The starting design is a 115-residue nanobody against a polymerase nucleotidyl transferase domain-containing protein from a Flavobacteriales bacterium. All structures and binding outcomes here are computer predictions, not measurements.

Target: MIQIESYRTGIMQLCDKNKVIKKLYFFGSVLTPRFDAMSSDIDVLIETEDMIPEEKGENLIALWDGLEKLFNRKVDLLTENSLRNPFLKKEIEQTRKLIYDGQSKQVFI

Starting nanobody: QVQLVESGGGLVQAGGSLRLSCAASGFTRPIFYMYWYRQAPGKEREWVAAIRGRDGRTEYADSVKGRFTISRDNAKNTVYLQMNSLKPEDTAVYYCYVVQLIEYWGQGTQVTVSA

Co-folded model of the target and the binder:
């Protein structure tokens, strides 16, 4: 399991800059003992704020780059539209943990 | 410009096989998931198969398990759907669907399976 507490300040700084984020979650193996800190990718789901597609895309790319830099590993950054796949949706619903809330500006662990 | 181009659809008799292809171009960053969906006349679009970009893990709808195989060619950024033992209920428009930061849909390719 990744030591999320050691990233609290970095998560706060990165997410506070990004107006695209309504909510940010981790899901999948990053929350389990199976996670390999050396090689495992991190699965991230975001719920996004409404904005025009060009601005949304720019903010999502900046967020993606920031997350990979912060965690020094590959990040699969998914949006709420990814929940169209029922098997991925089930995995997400079963494992997701809220990490950042853009409305309250809070990091949760 | 991102483009998804499906091919390989057609008319086939029950018990036959088809191989669908989806060529993905214009992506400058890794694709997280590639999918096949289908939509039969008068029905909602339904998920068929998925492949995860980073490690190739595959998942299938129960209705196609054992008959369909999703695969990808990373060098060509192309996903395939090998469809064997086709049944009339497999008749549908098949759509390529790609998830990166946002979702992208292809235009679809018709598969018709006759009795």
């Amino acid at each position: 399991m990744i030591q999320i507490e050691s990233y609290r300040t970095g998560i706060m700084q990165l997410c506070d800059k990004n107006k695209v984020i309504k909510k940010l979650y981790f899901f999948g193996s990053v929350l389990t003992p199976r996670f390999d800190a050396m090689s495992s990718d991190i699965d991230v789901l975001i719920e996004t704020e409404d904005m025009i597609p060009e601005e949304k895309g720019e903010n999502l790319i900046a967020l993606w780059d920031g997350l990979e830099k912060l965690f020094n590993r590959k990040v699969d950054l998914l949006t709420e539209n990814s929940l169209r796949n029922p098997f991925l949706k089930k995995e997400i619903e079963q494992t997701r943990k809220l990490i950042y809330d853009g409305q309250s500006k809070q990091v949760f662990i | 410009q991102v483009q998804l181009v499906e091919s390989g659809g057609g008319l086939v008799q029950a018990g036959g096989s088809l191989r669908l292809s989806c060529a993905a171009s214009g992506f400058t960053r890794p694709i997280f998931y590639m999918y096949w969906y289908r939509q039969a006349p008068g029905k909602e679009r339904e998920w068929v198969a998925a492949i995860r970009g980073r490690d190739g893990r595959t998942e299938y709808a129960d209705s196609v398990k054992g008959r369909f195989t999703i695969s990808r060619d990373n060098a060509k950024n192309t996903v395939y759907l090998q469809m064997n033992s086709l049944k009339p209920e497999d008749t549908a428009v098949y759509y390529c669907y790609v998830v990166q930061l946002i979702e992208y849909w292809g235009q679809g390719t018709q598969v018709t399976v006759s009795a």

Numbering runs sequentially along each chain, with no antibody scheme. The nanobody's CDR1 and CDR3 gather around the target's helical W64, while R54 in CDR2 pairs with target D41, D43 and D76. Framework residues Y37 and W47 meet the target's R84–F87 stretch. Each candidate is made from the best design so far, the template.

## Candidate 1: Y97L+Q100S+E103Y

Y97L+Q100S+E103Y gives a much looser predicted binder than the template. In CDR3, Y97 rests against target R84, E103 forms a salt bridge with it, and Q100 touches target W64. The variant has no reliable pose. Disturbing both partners of R84 may be costly, but the edits cannot be separated.

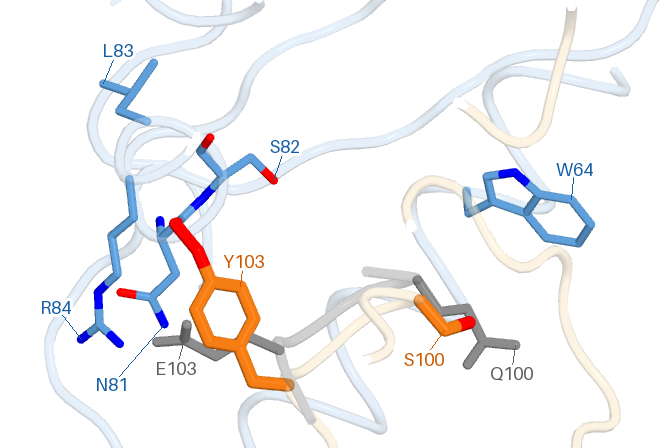
E103Y and Q100S near target W64, N81 and R84, with old side chains gray, new ones orange and target residues blue. Only one of the repeated predictions is pictured each time, with dashes for its possible hydrogen bonds; the text goes by what most predictions agree on, which may be fewer bonds.

## Candidate 2: Y33E

Y33E appears neutral for predicted binding. The CDR1 tyrosine lies against target L78 and L88, whereas glutamate only grazes N85 and L88. A new salt bridge from binder R29 to target E68 may help offset the lost packing. The template stays.

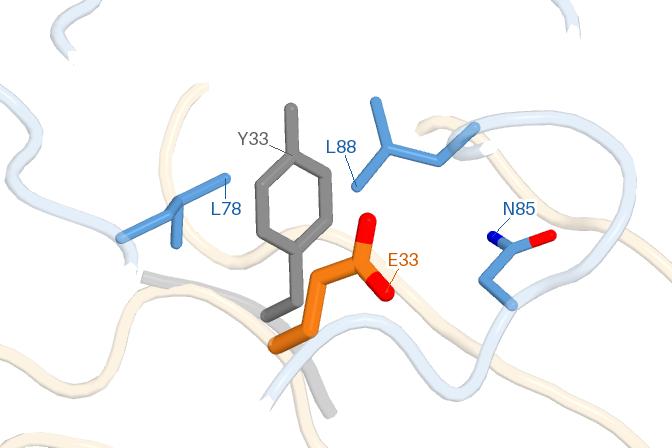
Y33E beside target L78, N85 and L88.

## Candidate 3: Y35F

The Y35F variant performs better than the template in the model. Dropping this CDR1 hydroxyl removes a hydrogen bond to target N85, but the ring keeps touching N85 and now reaches L88. Binder Y37 gains a hydrogen bond to N85, perhaps freeing position 35 to be purely nonpolar. Y35F is carried forward.

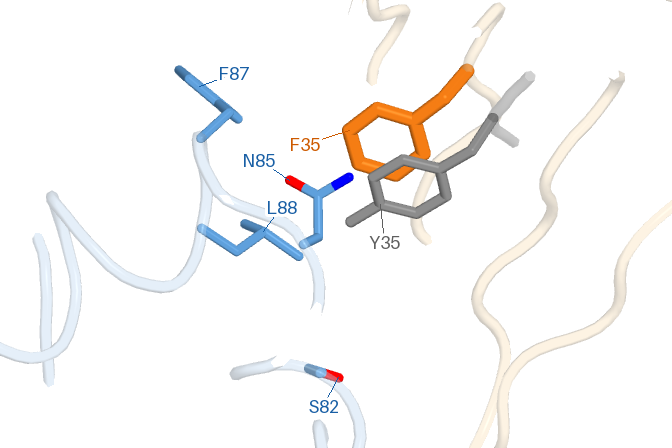
Y35F beside target N85, F87 and L88.

## Candidate 4: F32D+R54Y+L101W

F32D+R54Y+L101W is predicted to bind far more loosely, with no dependable pose. Aspartate replaces a CDR1 ring lying among target W64, D76, L77 and L78. Tyrosine removes the charge that R54 offers the target's aspartates, and tryptophan enlarges a CDR3 residue set against L60, I61 and W64. Any of these could contribute.

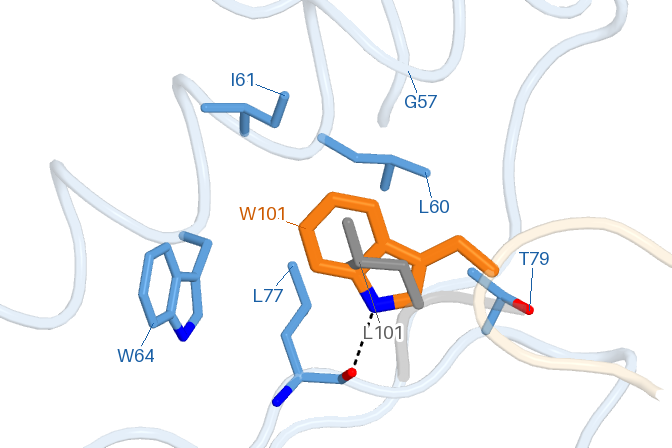
L101W among target L60, I61, W64 and L77.

## Candidate 5: Y33G

Y33G appears to compromise predicted binding. Glycine gives up the tyrosine's contacts with target L78 and L88, and binder P30 and F32 come off W64. Those neighboring losses also occur with the neutral Y33E, so the difference may lie in having no side chain, or a floppier loop.

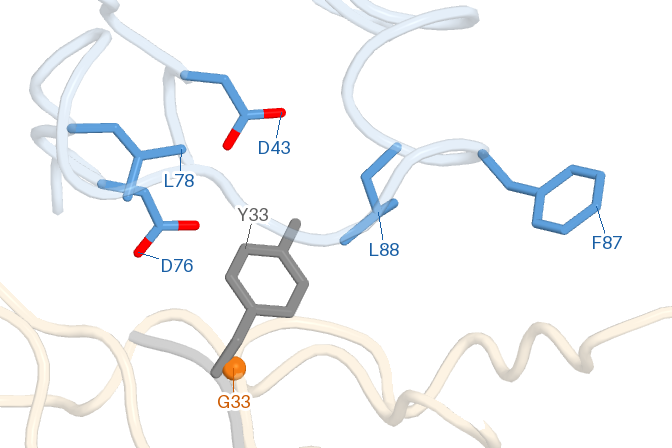
Y33G near target L78, F87 and L88.

## Candidate 6: R54W

The R54W variant performs far worse than the template in the model. Tryptophan still touches target D76, but the salt bridges to D41, D43 and D76 all disappear. This single edit suggests that the acidic cluster needs a positive partner, and that bulk is no substitute.

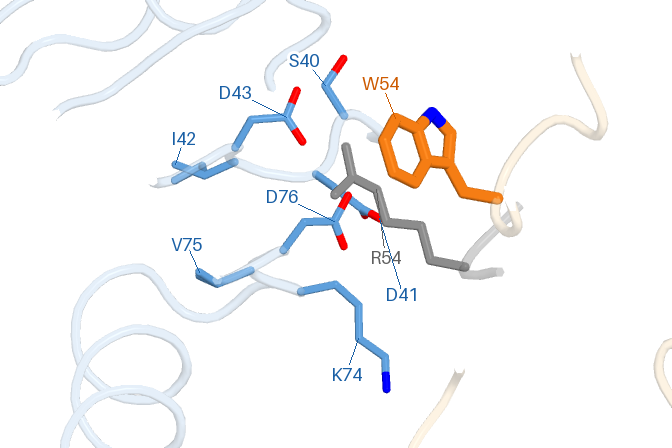
R54W facing target D41, D43 and D76.

## Candidate 7: F32Y+F35Y+G53A

F32Y+F35Y+G53A yields a much looser predicted binder, which the model cannot place with confidence. F35Y only restores the starting residue, so suspicion leans toward the other edits. One adds a hydroxyl to the ring beside target W64 and L78, and the other may constrain CDR2 at a glycine with no stable target contact.

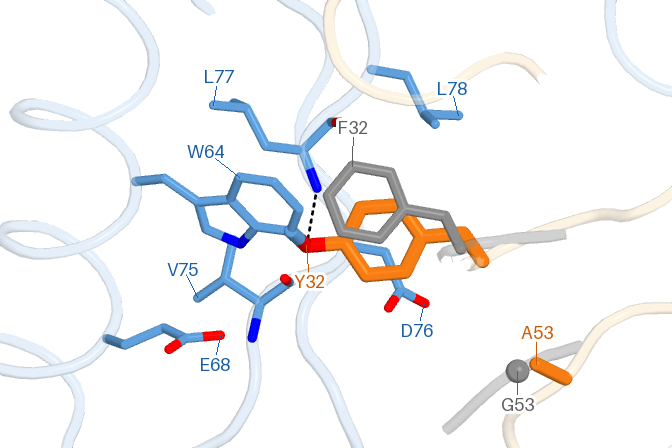
F32Y and G53A, with target W64, D76, L77 and L78.

## Candidate 8: R29Y

R29Y looks neutral in the prediction. This CDR1 position trades its salt bridge with target D65 for contact with I61, while staying against W64. Nonpolar packing apparently makes up for the charge pair, and the template keeps R29.

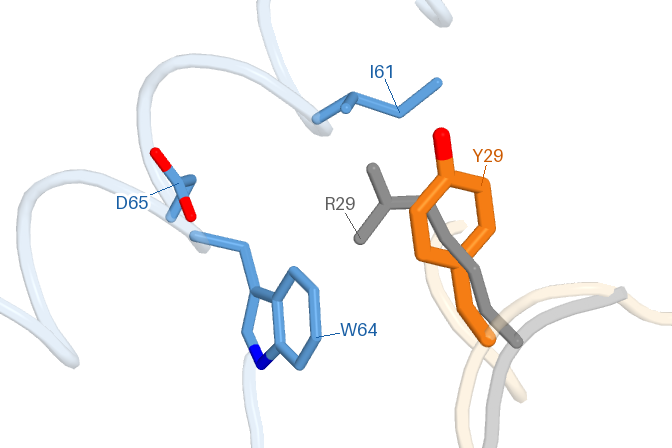
R29Y beside target I61, W64 and D65.

## Candidate 9: F35L+E59D+L101E

The F35L+E59D+L101E variant is predicted to fare far worse, and no trustworthy pose emerges. The edits remove the ring against target N85 and L88, shorten a CDR2 side chain touching F87, and put a charge at the L60, I61 and W64 patch. That last mismatch is a plausible cause, though untested alone.

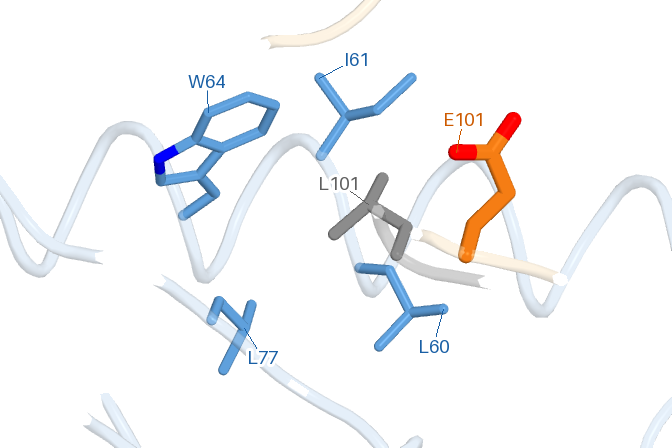
L101E laid onto the template's pose, among target L60, I61, W64 and L77.

## Candidate 10: F32V+R57S+Q100S

F32V+R57S+Q100S makes a tighter predicted binder than the template. Valine keeps target W64, D76 and L78 but lets go of L77. S100 leaves W64, and position 57 in CDR2 has no lasting contact either way.

Elsewhere, binder R52 gains salt bridges to target D43 and D76, and binder Y33 reaches F87. Smaller side chains may let the loops settle differently, though no one edit can take the credit. All three carry forward.

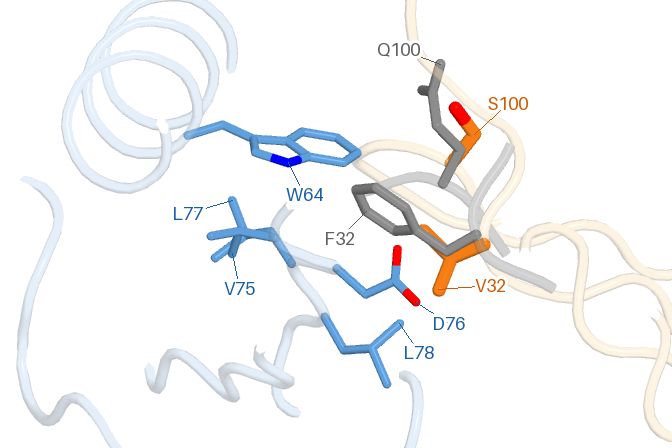
F32V and Q100S near target W64, D76, L77 and L78.

## Candidate 11: L101Y

L101Y appears to boost predicted binding. Leucine touches target L60, I61 and W64, and tyrosine keeps the latter two, plausibly offering the helix a broader, flatter surface. Binder V99 also gains contact with target L78, and binder R29 pairs with E68. Y101 joins the template.

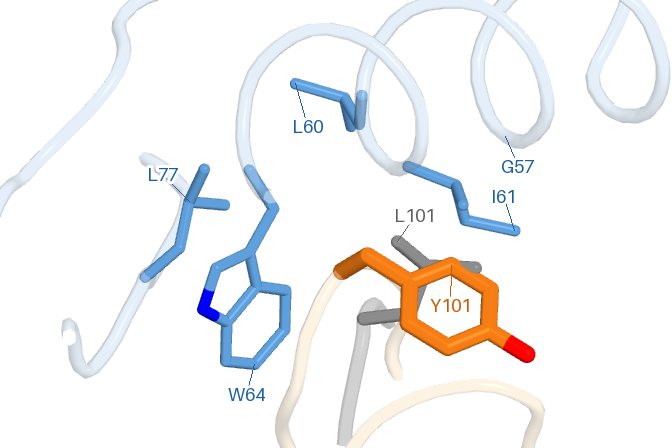
L101Y against target L60, I61 and W64.

## Candidate 12: R29G+E59Q+V99I

The R29G+E59Q+V99I variant does far worse in the model. Glycine abandons target I61, W64 and E68, and binder V32 also loses W64. Q59 still touches F87, while I99 in CDR3 meets S82 instead of L78. Thinner coverage of W64 is a reasonable explanation, but the edits are confounded.

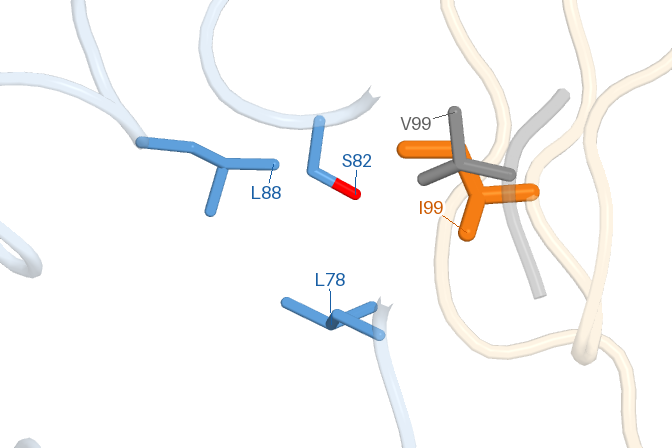
V99I near target L78, S82 and L88.

## Candidate 13: T28S+E103D

T28S+E103D is expected to bind more tightly than the template. S28 in CDR1 touches target I61 just as threonine does, and D103 retains the hydrogen bond to N81 and the salt bridge to R84. The unchanged contacts do not explain the gain. Both edits are kept.

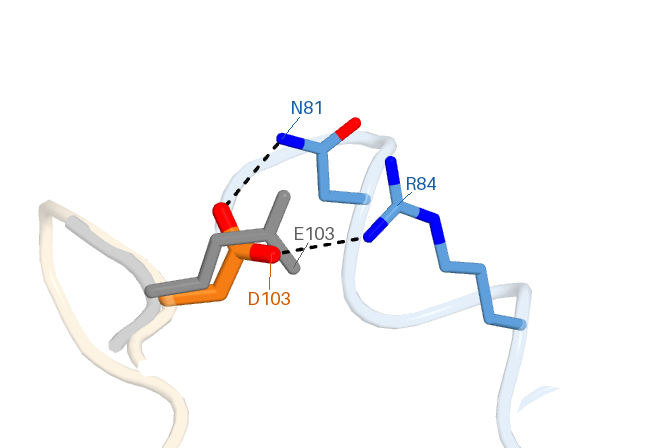
E103D beside target N81 and R84.

## Candidate 14: Y33K

Y33K appears to compromise predicted binding severely. The tyrosine now lies on target F87 and L88, while lysine merely brushes L88, and binder W47 loses N85 and P86. A flexible cation seems a poor replacement for the ring. The contacts do not settle why glutamate is tolerated in the earlier template.

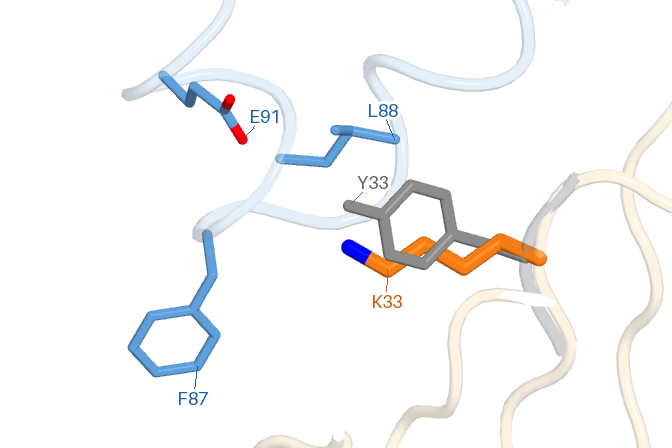
Y33K near target F87, L88 and E91.

## Candidate 15: R29K+R52L

The R29K+R52L variant is computed to perform far worse. K29 preserves the arginine's contacts in this template, with target I61, W64 and D65. L52 gives up the salt bridges to D43 and D76 and touches F87, which binder W47 loses. That points toward R52L, without isolating it.

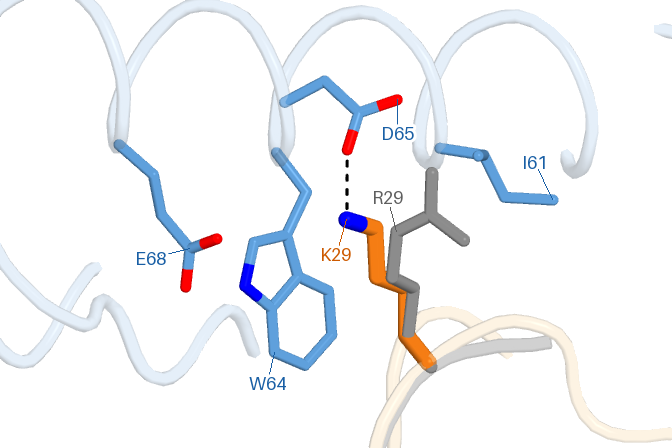
R29K beside target I61, W64 and D65.

## Candidate 16: R54K

R54K is predicted to bind about as tightly as the template. Lysine loses contact with target K74 and a hydrogen bond to the V75 backbone, but keeps the D41 and D76 salt bridges and adds D43. Set beside R54W, this suggests that charge is what matters here. R54 stays.

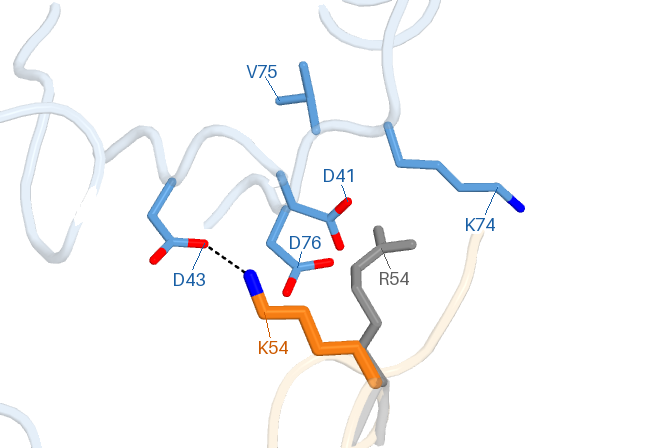
R54K facing target D41, D43 and D76.

## What the target wants

The best design is candidate 13, carrying T28S+F32V+Y35F+R57S+Q100S+L101Y+E103D. It has a confidently modelled interface and is predicted to bind far better than the start.

Final nanobody: QVQLVESGGGLVQAGGSLRLSCAASGFSRPIVYMFWYRQAPGKEREWVAAIRGRDGSTEYADSVKGRFTISRDNAKNTVYLQMNSLKPEDTAVYYCYVVSYIDYWGQGTQVTVSA

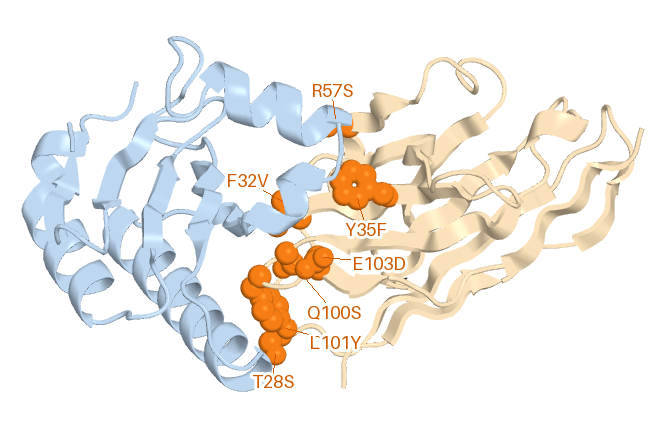
The final complex, with the target pale blue, the binder pale orange and side chains that differ from the start as orange spheres.

The predictions favor nonpolar cover around target I61 and W64. That means tyrosine over leucine at binder position 101, a compact V32 alongside S57 and S100, and a substantial side chain at 29, where arginine and tyrosine both serve.

At target D41, D43 and D76 they favor positive charge: arginine or lysine at binder 54, probably supported by R52. Around target N85 to L88, the preferred set is the binder's Y33, F35 and W47, with Y37 supplying a hydrogen bond. An acid at binder 103 complements target N81 and R84.

The clearest things to avoid are tryptophan at 54 and glycine or lysine at 33. Charges at 32 or 101, and glycine at 29, also look unfavorable, though that evidence comes only from combined edits.